Client: The surface this antibody Fv covers is a patch of loops, bordered by helix and strand, on an antibiotic biosynthesis monooxygenase from Sphingomonadaceae.

The target sequence is: MIVVTGSFRLPVENIAQARAAMERVITASREEPGCLAYSYSEDVLDPGLFIVSEMWVNGDVLAQHFQMPHMEAWKQEREAFGMTDRSVTMHAVKHSTDL

The starting binder is: VH: QVQLVESGGVVVQPGGSLRLSCAASGFTIRKHYMHWVRQAPGKGLEWVSLIKKGTTITHYSDSVKGRFTISRDNSKNSLYLQMNSLRTEDTALYYCAKHPEDQDDEFDIDAWGQGTLVTVSS VL: QSVLTQPPSASGTPGQRVTISCSGSSANIRYLAVNWYQHLPGTAPKLLIYSNNKRPSGVPDRFSGSKSGTSASLAISGLQSEDEADYYCAALGRGNGRVFGGGTKLTVL

Predicted starting complex, target first:
Amino acid sequence: MIVVTGSFRLPVENIAQARAAMERVITASREEPGCLAYSYSEDVLDPGLFIVSEMWVNGDVLAQHFQMPHMEAWKQEREAFGMTDRSVTMHAVKHSTDL
Amino acid sequence: QVQLVESGGVVVQPGGSLRLSCAASGFTIRKHYMHWVRQAPGKGLEWVSLIKKGTTITHYSDSVKGRFTISRDNSKNSLYLQMNSLRTEDTALYYCAKHPEDQDDEFDIDAWGQGTLVTVSS
Amino acid sequence: QSVLTQPPSASGTPGQRVTISCSGSSANIRYLAVNWYQHLPGTAPKLLIYSNNKRPSGVPDRFSGSKSGTSASLAISGLQSEDEADYYCAALGRGNGRVFGGGTKLTVL
């Protein structure tokens, strides 16, 4: 199982315009076979900071995700909205336990 | 022991509505992906819908999207399928099914109910 | 929507080895696990094989699975009369729904 964590920043004045684009990429990503979780969340203490949280069944499926049309569209849209400070990390997870 | 008991299958006319129920015992329904799977007479298994564990995120097959709604009531440990605008091709035995709680391994349905029969006919 | 193709029927005599194929595509079983279900008449389906080739507890080792590229196979060795059933391959599809093959009716002669 793969967990992806990270963050990115959008200019606060662009968030309203970017909402529809984020809804599209999130909705389409959740449809992908083997996408277990996919979310962008704004930090309540830092307007414009978005936290990325994703889960995937394996690394091959994650690699396919980056080639999807909705990801190509999002790459262009996020540049147009002024995204900065994008940092994401892939984690290979052997076991998960509910708390 | 894990049990899934479906109910609510009846004869209904085309264009009608029906709500199926699935009572779960031996596990906490919120902690699992839950599914509806159907089998039409003389046909194979067809996946219908799922609801993701711990959330209200849902997915539907193209054949039922816009007409069917899956839901979960955690306080009653129950799964539901609201079926609207029913068609004759929706005639099937409807199974409630669960996925294992653990997701770090192979993800597949490990328990099924006995099914409830829906017949859509004039 | 992804399609998994199975032969509609198969047959064998007690003690023989029977193989049931499942053909998929790069959109499904190339990168995703194949699972197999046994469906005996009048009962709920039963998980037979998961993760291409793993058996749940209680499934006899005469059932085995394999996958190569976009093709998967279920093998039944030492065929017994109680193996007469419908067999389905399955994989993840859109939204983590299940894509089932059309099913194979196995007759034990």

How should I read your answers?

Consultant: All structures and binding effects here are computed, not measured. HC and LC mark the binder's heavy and light chains, and residues without either label are the target's. Numbering is sequential along each chain. Each mutant is built on the current lead and compared with it, beginning with the starting design.

Client: Take LC G95D. This CDR-L3 glycine makes a backbone-to-backbone hydrogen bond with Glu31.

Consultant: The edit is predicted to be severely damaging, and the model cannot place the binder reliably. Aspartate would put a negative charge beside Glu31 and restrict a flexible backbone, either of which might upset the loop.

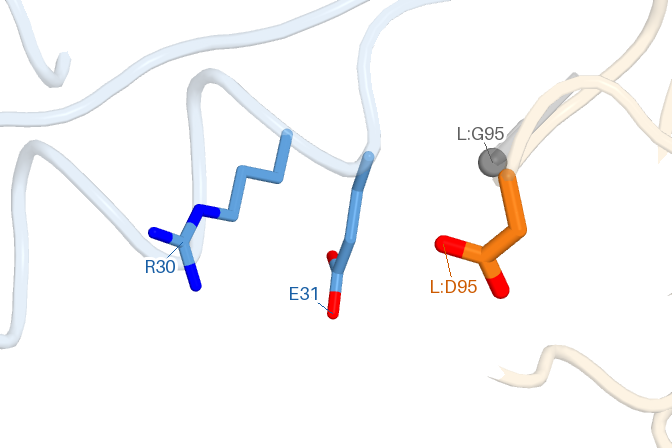
LC G95D is shown near Arg30 and Glu31, with the old side chain gray, the new one orange and the target's residues blue. In every panel, a dashed line is a polar contact in that particular model; only those that persist from model to model count as bonds in the text.

Client: What about LC G93L? That glycine, in the same loop, only grazes Glu31 and Pro33.

Consultant: It comes out far behind in the prediction, with no dependable binding arrangement. A residue with little contact can still matter: glycine may allow a turn or a close approach that leucine prevents.

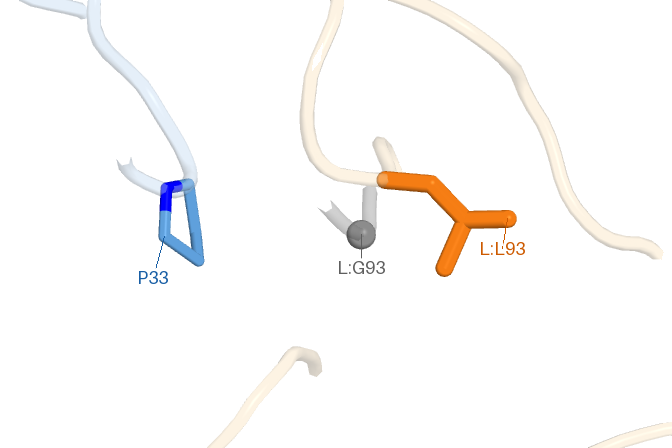
LC G93L is shown with the target's Pro33.

Client: Suppose HC Y33W and HC D102W come together. HC Tyr33 in CDR-H1 brushes Leu36, while HC Asp102 in CDR-H3 has no lasting contact with the target.

Consultant: Predicted affinity is much higher, and this mutant becomes the current lead. HC Trp33 rests against Leu36, and HC Trp102 lies on Ser96 and Asp98. The broad rings probably bury surface that was poorly covered, and removing an acid near Asp98 may also help. Neither edit appears alone, so the credit stays with the pair.

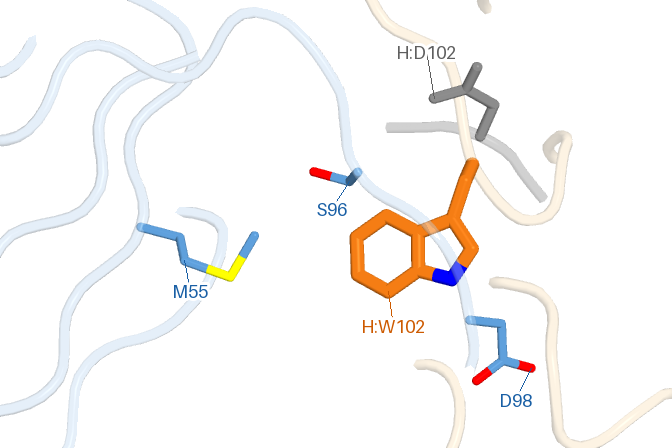
HC D102W is shown with Met55, Ser96 and Asp98.

Client: How does LC G95V fare, at the glycine whose backbone bonds to Glu31?

Consultant: It is predicted to weaken binding. Valine keeps the backbone bond and leans on Glu31, but HC His59 loses its hydrogen bond to that glutamate. A side chain here seems to crowd a residue that both chains hold.

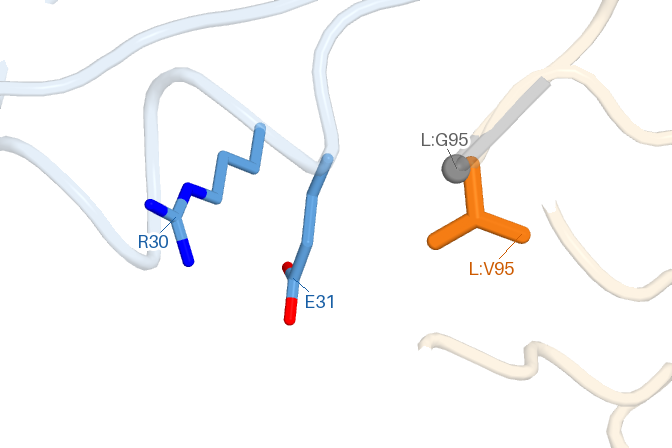
LC G95V is shown beside Arg30 and Glu31.

Client: Consider LC L92V with LC G93D. The leucine lightly touches Pro33, Gly34 and Val57, and the glycine skims Glu31 and Pro33.

Consultant: Together they are predicted to be highly damaging, leaving the binder's placement uncertain. Losing LC Gly93 is a plausible cause, given the result with leucine there, but the effect of LC L92V cannot be separated out.

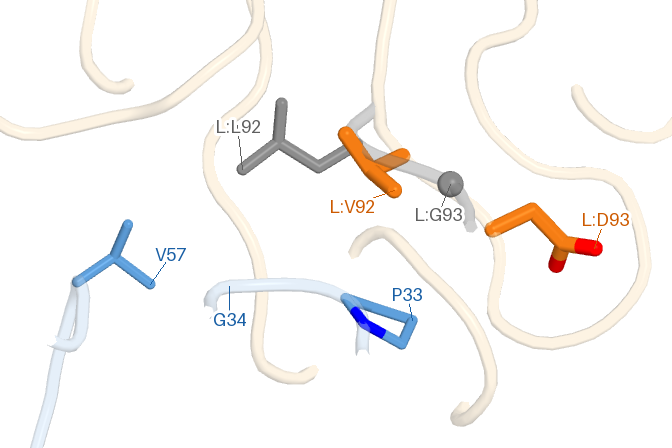
LC L92V and LC G93D are shown with Pro33, Gly34 and Val57.

Client: And LC R94H? The CDR-L3 arginine lies along Glu31 and forms a salt bridge with it.

Consultant: Predicted affinity is lower. Histidine makes only glancing contact with Glu31 and Pro33, although HC Phe107 gains packing against Leu36. Being shorter and mostly neutral, histidine is probably a poor substitute in the charge pair.

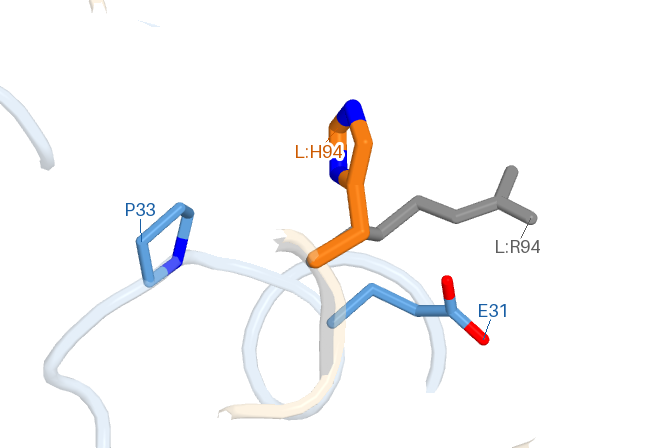
LC R94H is shown with Glu31 and Pro33.

Client: In CDR-H2, HC Lys52 donates a hydrogen bond to the backbone of Leu36. What does HC K52F do?

Consultant: That mutant comes out behind in the prediction. Phenylalanine hardly reaches Leu36, and HC Trp102 trades its contact with Ser96 for one with Leu36. The ring has no donor, so the likely cost is a backbone carbonyl left without its partner.

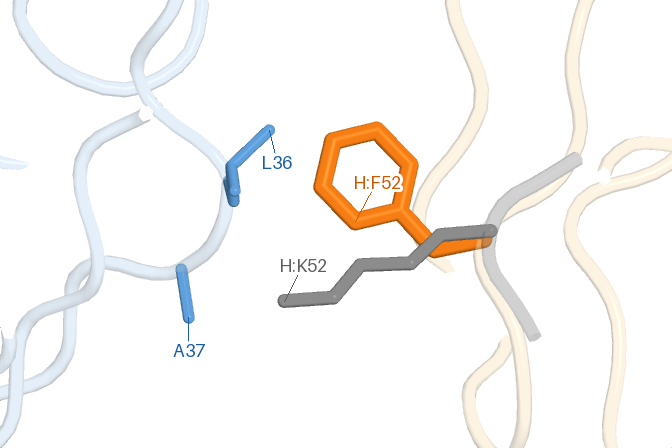
HC K52F is shown near Leu36 and Ala37.

Client: What happens with HC K31R? This CDR-H1 lysine is just within reach of Asp98.

Consultant: The edit is predicted to be tolerated, with about the same binding, and is not carried forward. Arginine does form a salt bridge with Asp98. If that pair is exposed to water, it may repay little more than the cost of desolvating and ordering it.

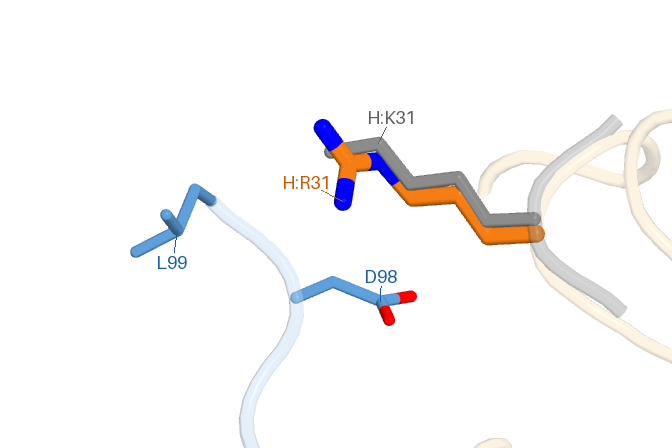
HC K31R is shown with Asp98 and Leu99.

Client: LC Asn96 in CDR-L3 hydrogen-bonds to the backbone of Gly34 and Cys35. How about LC N96Y?

Consultant: It is predicted to weaken binding greatly. Tyrosine presses against Cys35 and Leu36, but the backbone bonds disappear. The site appears to need a compact polar group, and ring packing does not make up for it.

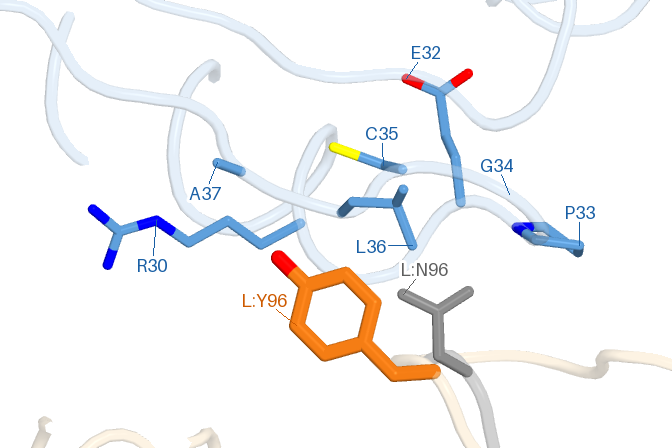
LC N96Y is shown against the stretch from Glu32 to Ala37, along with Arg30.

Client: Take HC D104A with LC G93I. The CDR-H3 aspartate brushes Lys94, His95 and Ser96, and the glycine sits at the edge of Glu31 and Pro33.

Consultant: Predicted affinity is far lower. HC Ala104 settles against Lys94 and HC Phe107 against Leu36, while LC Ile93 scarcely meets Pro33. LC Tyr31 loses its backbone bond to Asn58, and LC Leu32 lets go of Val61. Isoleucine may be displacing the neighboring light-chain loop, consistent with the other replacements of LC Gly93, though the alanine's share is unknown.

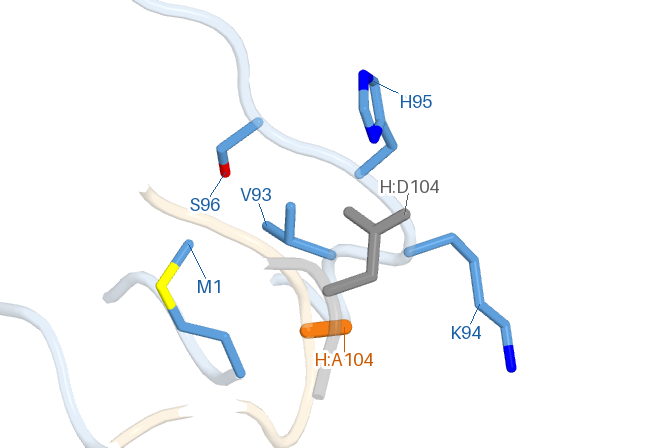
HC D104A is shown with Met1 and the stretch from Val93 to Ser96.

Client: What of LC L32I plus LC G95H? The CDR-L1 leucine sits against Pro33 and Val61, and the glycine has its backbone bond to Glu31.

Consultant: The pair is predicted to be damaging. Isoleucine keeps Pro33 but misses Val61. Histidine retains the backbone bond and lies against Glu31, while HC His59 loses its hydrogen bond, just as with valine at this position. Either edit could contribute.

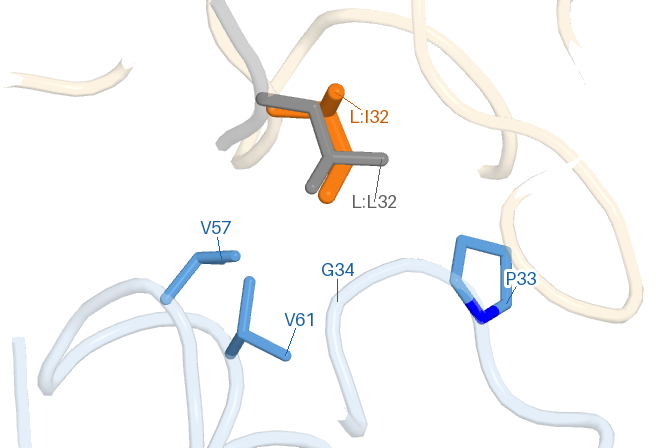
LC L32I is shown with Pro33, Gly34, Val57 and Val61.

Client: And LC N96E, replacing the asparagine that bonds to the Gly34 and Cys35 backbone?

Consultant: The prediction puts it far behind and gives no trustworthy arrangement of the complex. Glutamate is longer, negatively charged and unable to donate a hydrogen bond, which would suit a site lined with backbone carbonyls poorly.

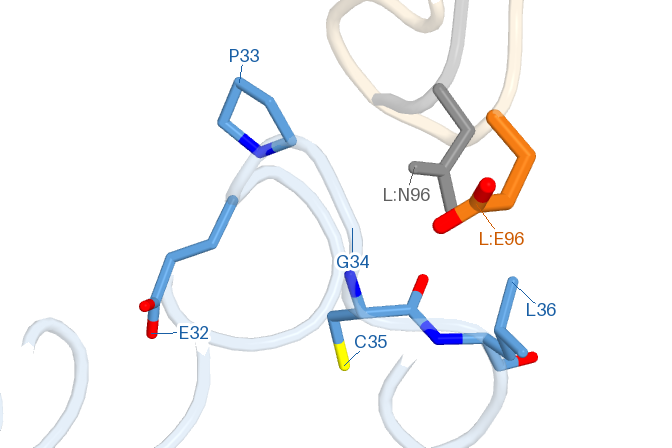
LC N96E is shown beside the stretch from Glu32 to Leu36.

Client: How does LC L32N compare, at the leucine spanning Pro33 and Val61?

Consultant: Binding is predicted to weaken sharply. Asparagine only skims Pro33, Gly34, Val57 and Val61, and HC Trp33 comes away from Leu36. This patch is largely nonpolar, so an amide probably gives up water without finding good partners.

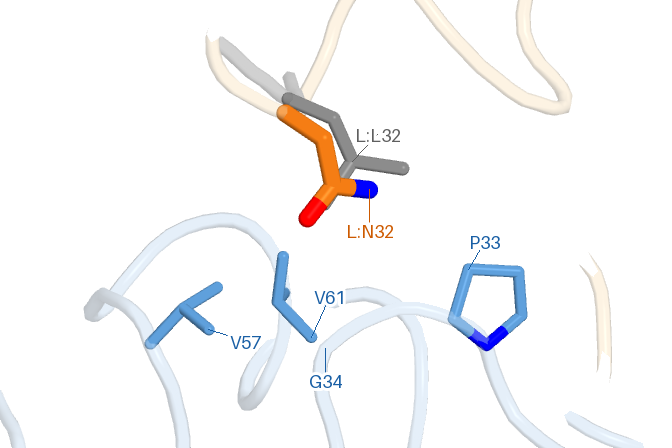
LC L32N is shown with Pro33, Gly34, Val57 and Val61.

Client: What about HC K52R, at the lysine that bonds to the Leu36 backbone?

Consultant: It is predicted to be advantageous and becomes the current lead. Arginine hydrogen-bonds to the backbone of Arg30, Cys35 and Leu36. HC Ile57 also gains packing against Arg30, while HC Trp102 leaves Ser96. The guanidinium group spreads its donors widely, so it can probably satisfy carbonyls that lysine cannot span and phenylalanine cannot bond to.

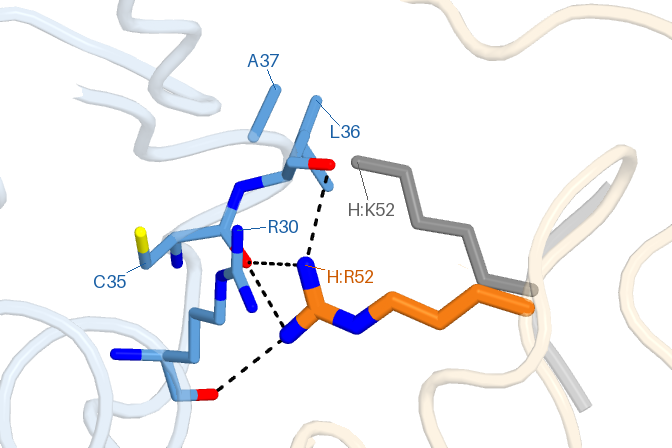
HC K52R is shown with Arg30, Cys35, Leu36 and Ala37.

Client: Consider HC Q103L with HC D105M. Neither CDR-H3 residue has a persistent contact with the target.

Consultant: Predicted affinity is essentially unchanged, so the current lead stays. Leucine rests on Ser96, and methionine finds no regular partner. A greasy side chain probably has little to gain against so small and polar a residue.

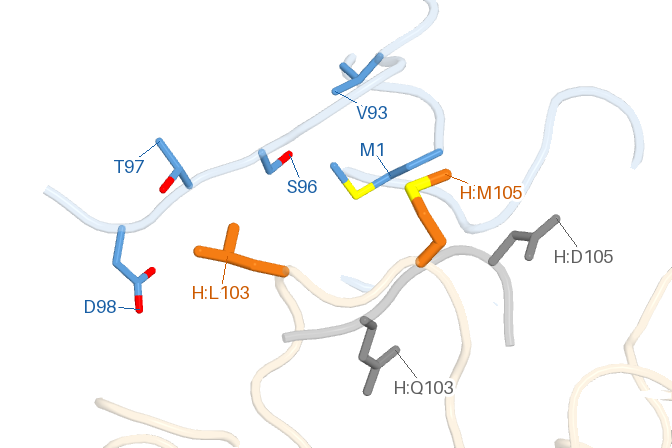
HC Q103L and HC D105M are shown near Met1, Val93, Ser96, Thr97 and Asp98, with the old binder laid onto the new pose.

Client: HC Glu101 in CDR-H3 lies against Asp98, bringing like charges close. What does HC E101Q do?

Consultant: It comes out about level in the prediction and is not kept. Glutamine removes the like-charge pairing and hydrogen-bonds to Asp98. That looks favorable, so the contacts alone do not explain the flat result.

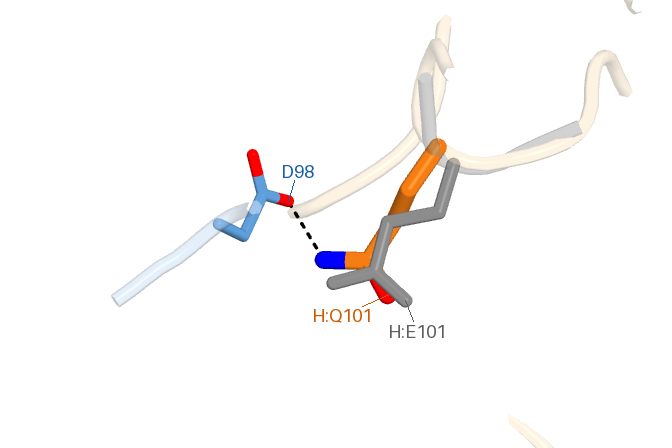
HC E101Q is shown with Asp98.

Client: And LC N96S, at the asparagine holding the Gly34 and Cys35 backbone?

Consultant: The edit is predicted to strengthen binding, and this mutant takes over as the current lead. Serine keeps the bonds to Gly34 and Cys35. Elsewhere, HC Lys31 gains a salt bridge with Asp98, HC Glu101 bonds to the Asp98 backbone, and HC Gln103 bonds to the Ser96 backbone. A smaller donor may let the whole Fv seat better, which would also fit the losses with the larger tyrosine and glutamate.

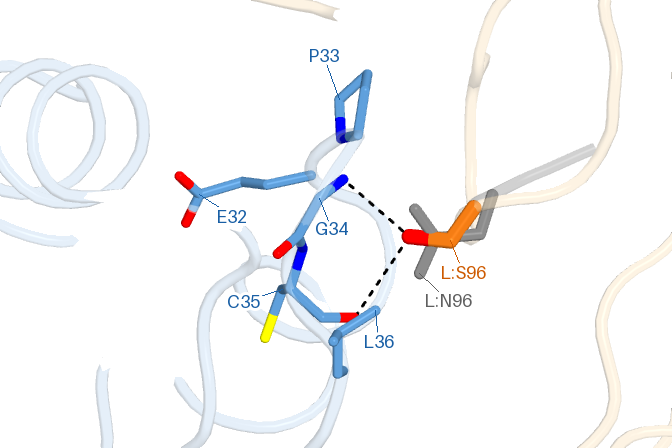
LC N96S is shown beside the stretch from Glu32 to Leu36.

Client: Take HC Q103E with LC Y31N. The glutamine touches Ser96 and bonds to its backbone. The CDR-L1 tyrosine covers Asp60 and Gln64, and its own backbone bonds to Asn58.

Consultant: This mutant falls behind in the prediction. HC Glu103 has no stable contact, and LC Asn31 keeps the Asn58 bond but loses the ring's packing. HC Lys31 and HC Glu101 also lose their hold on Asp98. Extra negative charge near Asp98 and the missing ring are both plausible causes, and they cannot be told apart here.

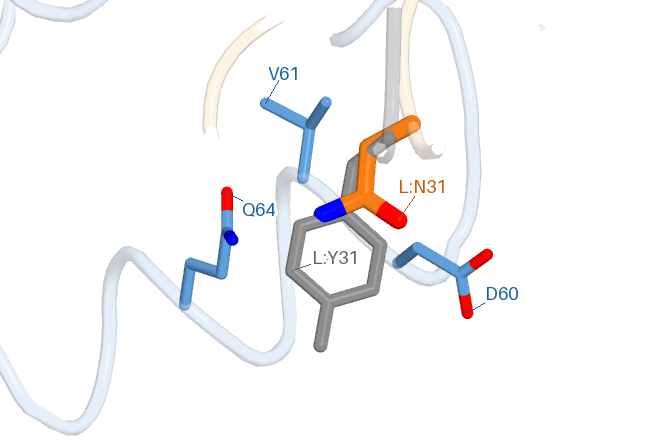
LC Y31N is shown with Asp60, Val61 and Gln64.

Client: Which design is best overall?

Consultant: The one carrying HC Y33W, HC D102W, HC K52R and LC N96S. Its predicted affinity is far higher than the starting design's, and its interface is modelled with confidence.

Its sequence is: VH: QVQLVESGGVVVQPGGSLRLSCAASGFTIRKHWMHWVRQAPGKGLEWVSLIRKGTTITHYSDSVKGRFTISRDNSKNSLYLQMNSLRTEDTALYYCAKHPEWQDDEFDIDAWGQGTLVTVSS VL: QSVLTQPPSASGTPGQRVTISCSGSSANIRYLAVNWYQHLPGTAPKLLIYSNNKRPSGVPDRFSGSKSGTSASLAISGLQSEDEADYYCAALGRGSGRVFGGGTKLTVL

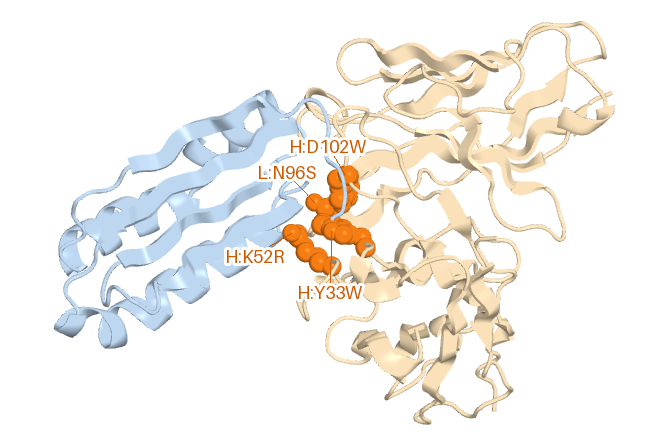
The whole final complex is shown with the target pale blue, the binder pale orange and the side chains that differ from the start as orange spheres.

Client: So what does this target want from a binder?

Consultant: The predictions favor a close, polar fit to the stretch from Arg30 to Leu36. Its backbone suits hydrogen-bond donors: a long, branched one in HC Arg52 and a small one in LC Ser96. Glu31 is best served by the positive charge of LC Arg94, the hydrogen bond from HC His59 and the backbone of LC Gly95.

Around that center, they favor nonpolar cover. LC Leu32 spans Pro33 and Val61. HC Trp33 and HC Trp102, supported only as a pair, cover Leu36, with the latter also on Val57 in the final model. LC Tyr31 lies over Asp60 and Gln64, though its own contribution is not isolated. Near Ser96 and Asp98, changes that simply add a contact bring no clear predicted gain.

They argue against any of the side chains tried in place of LC Gly93 or LC Gly95, against bulk or negative charge at LC position 96, against a polar residue at LC position 32, and against trading a hydrogen bond to the target's backbone for an aromatic ring.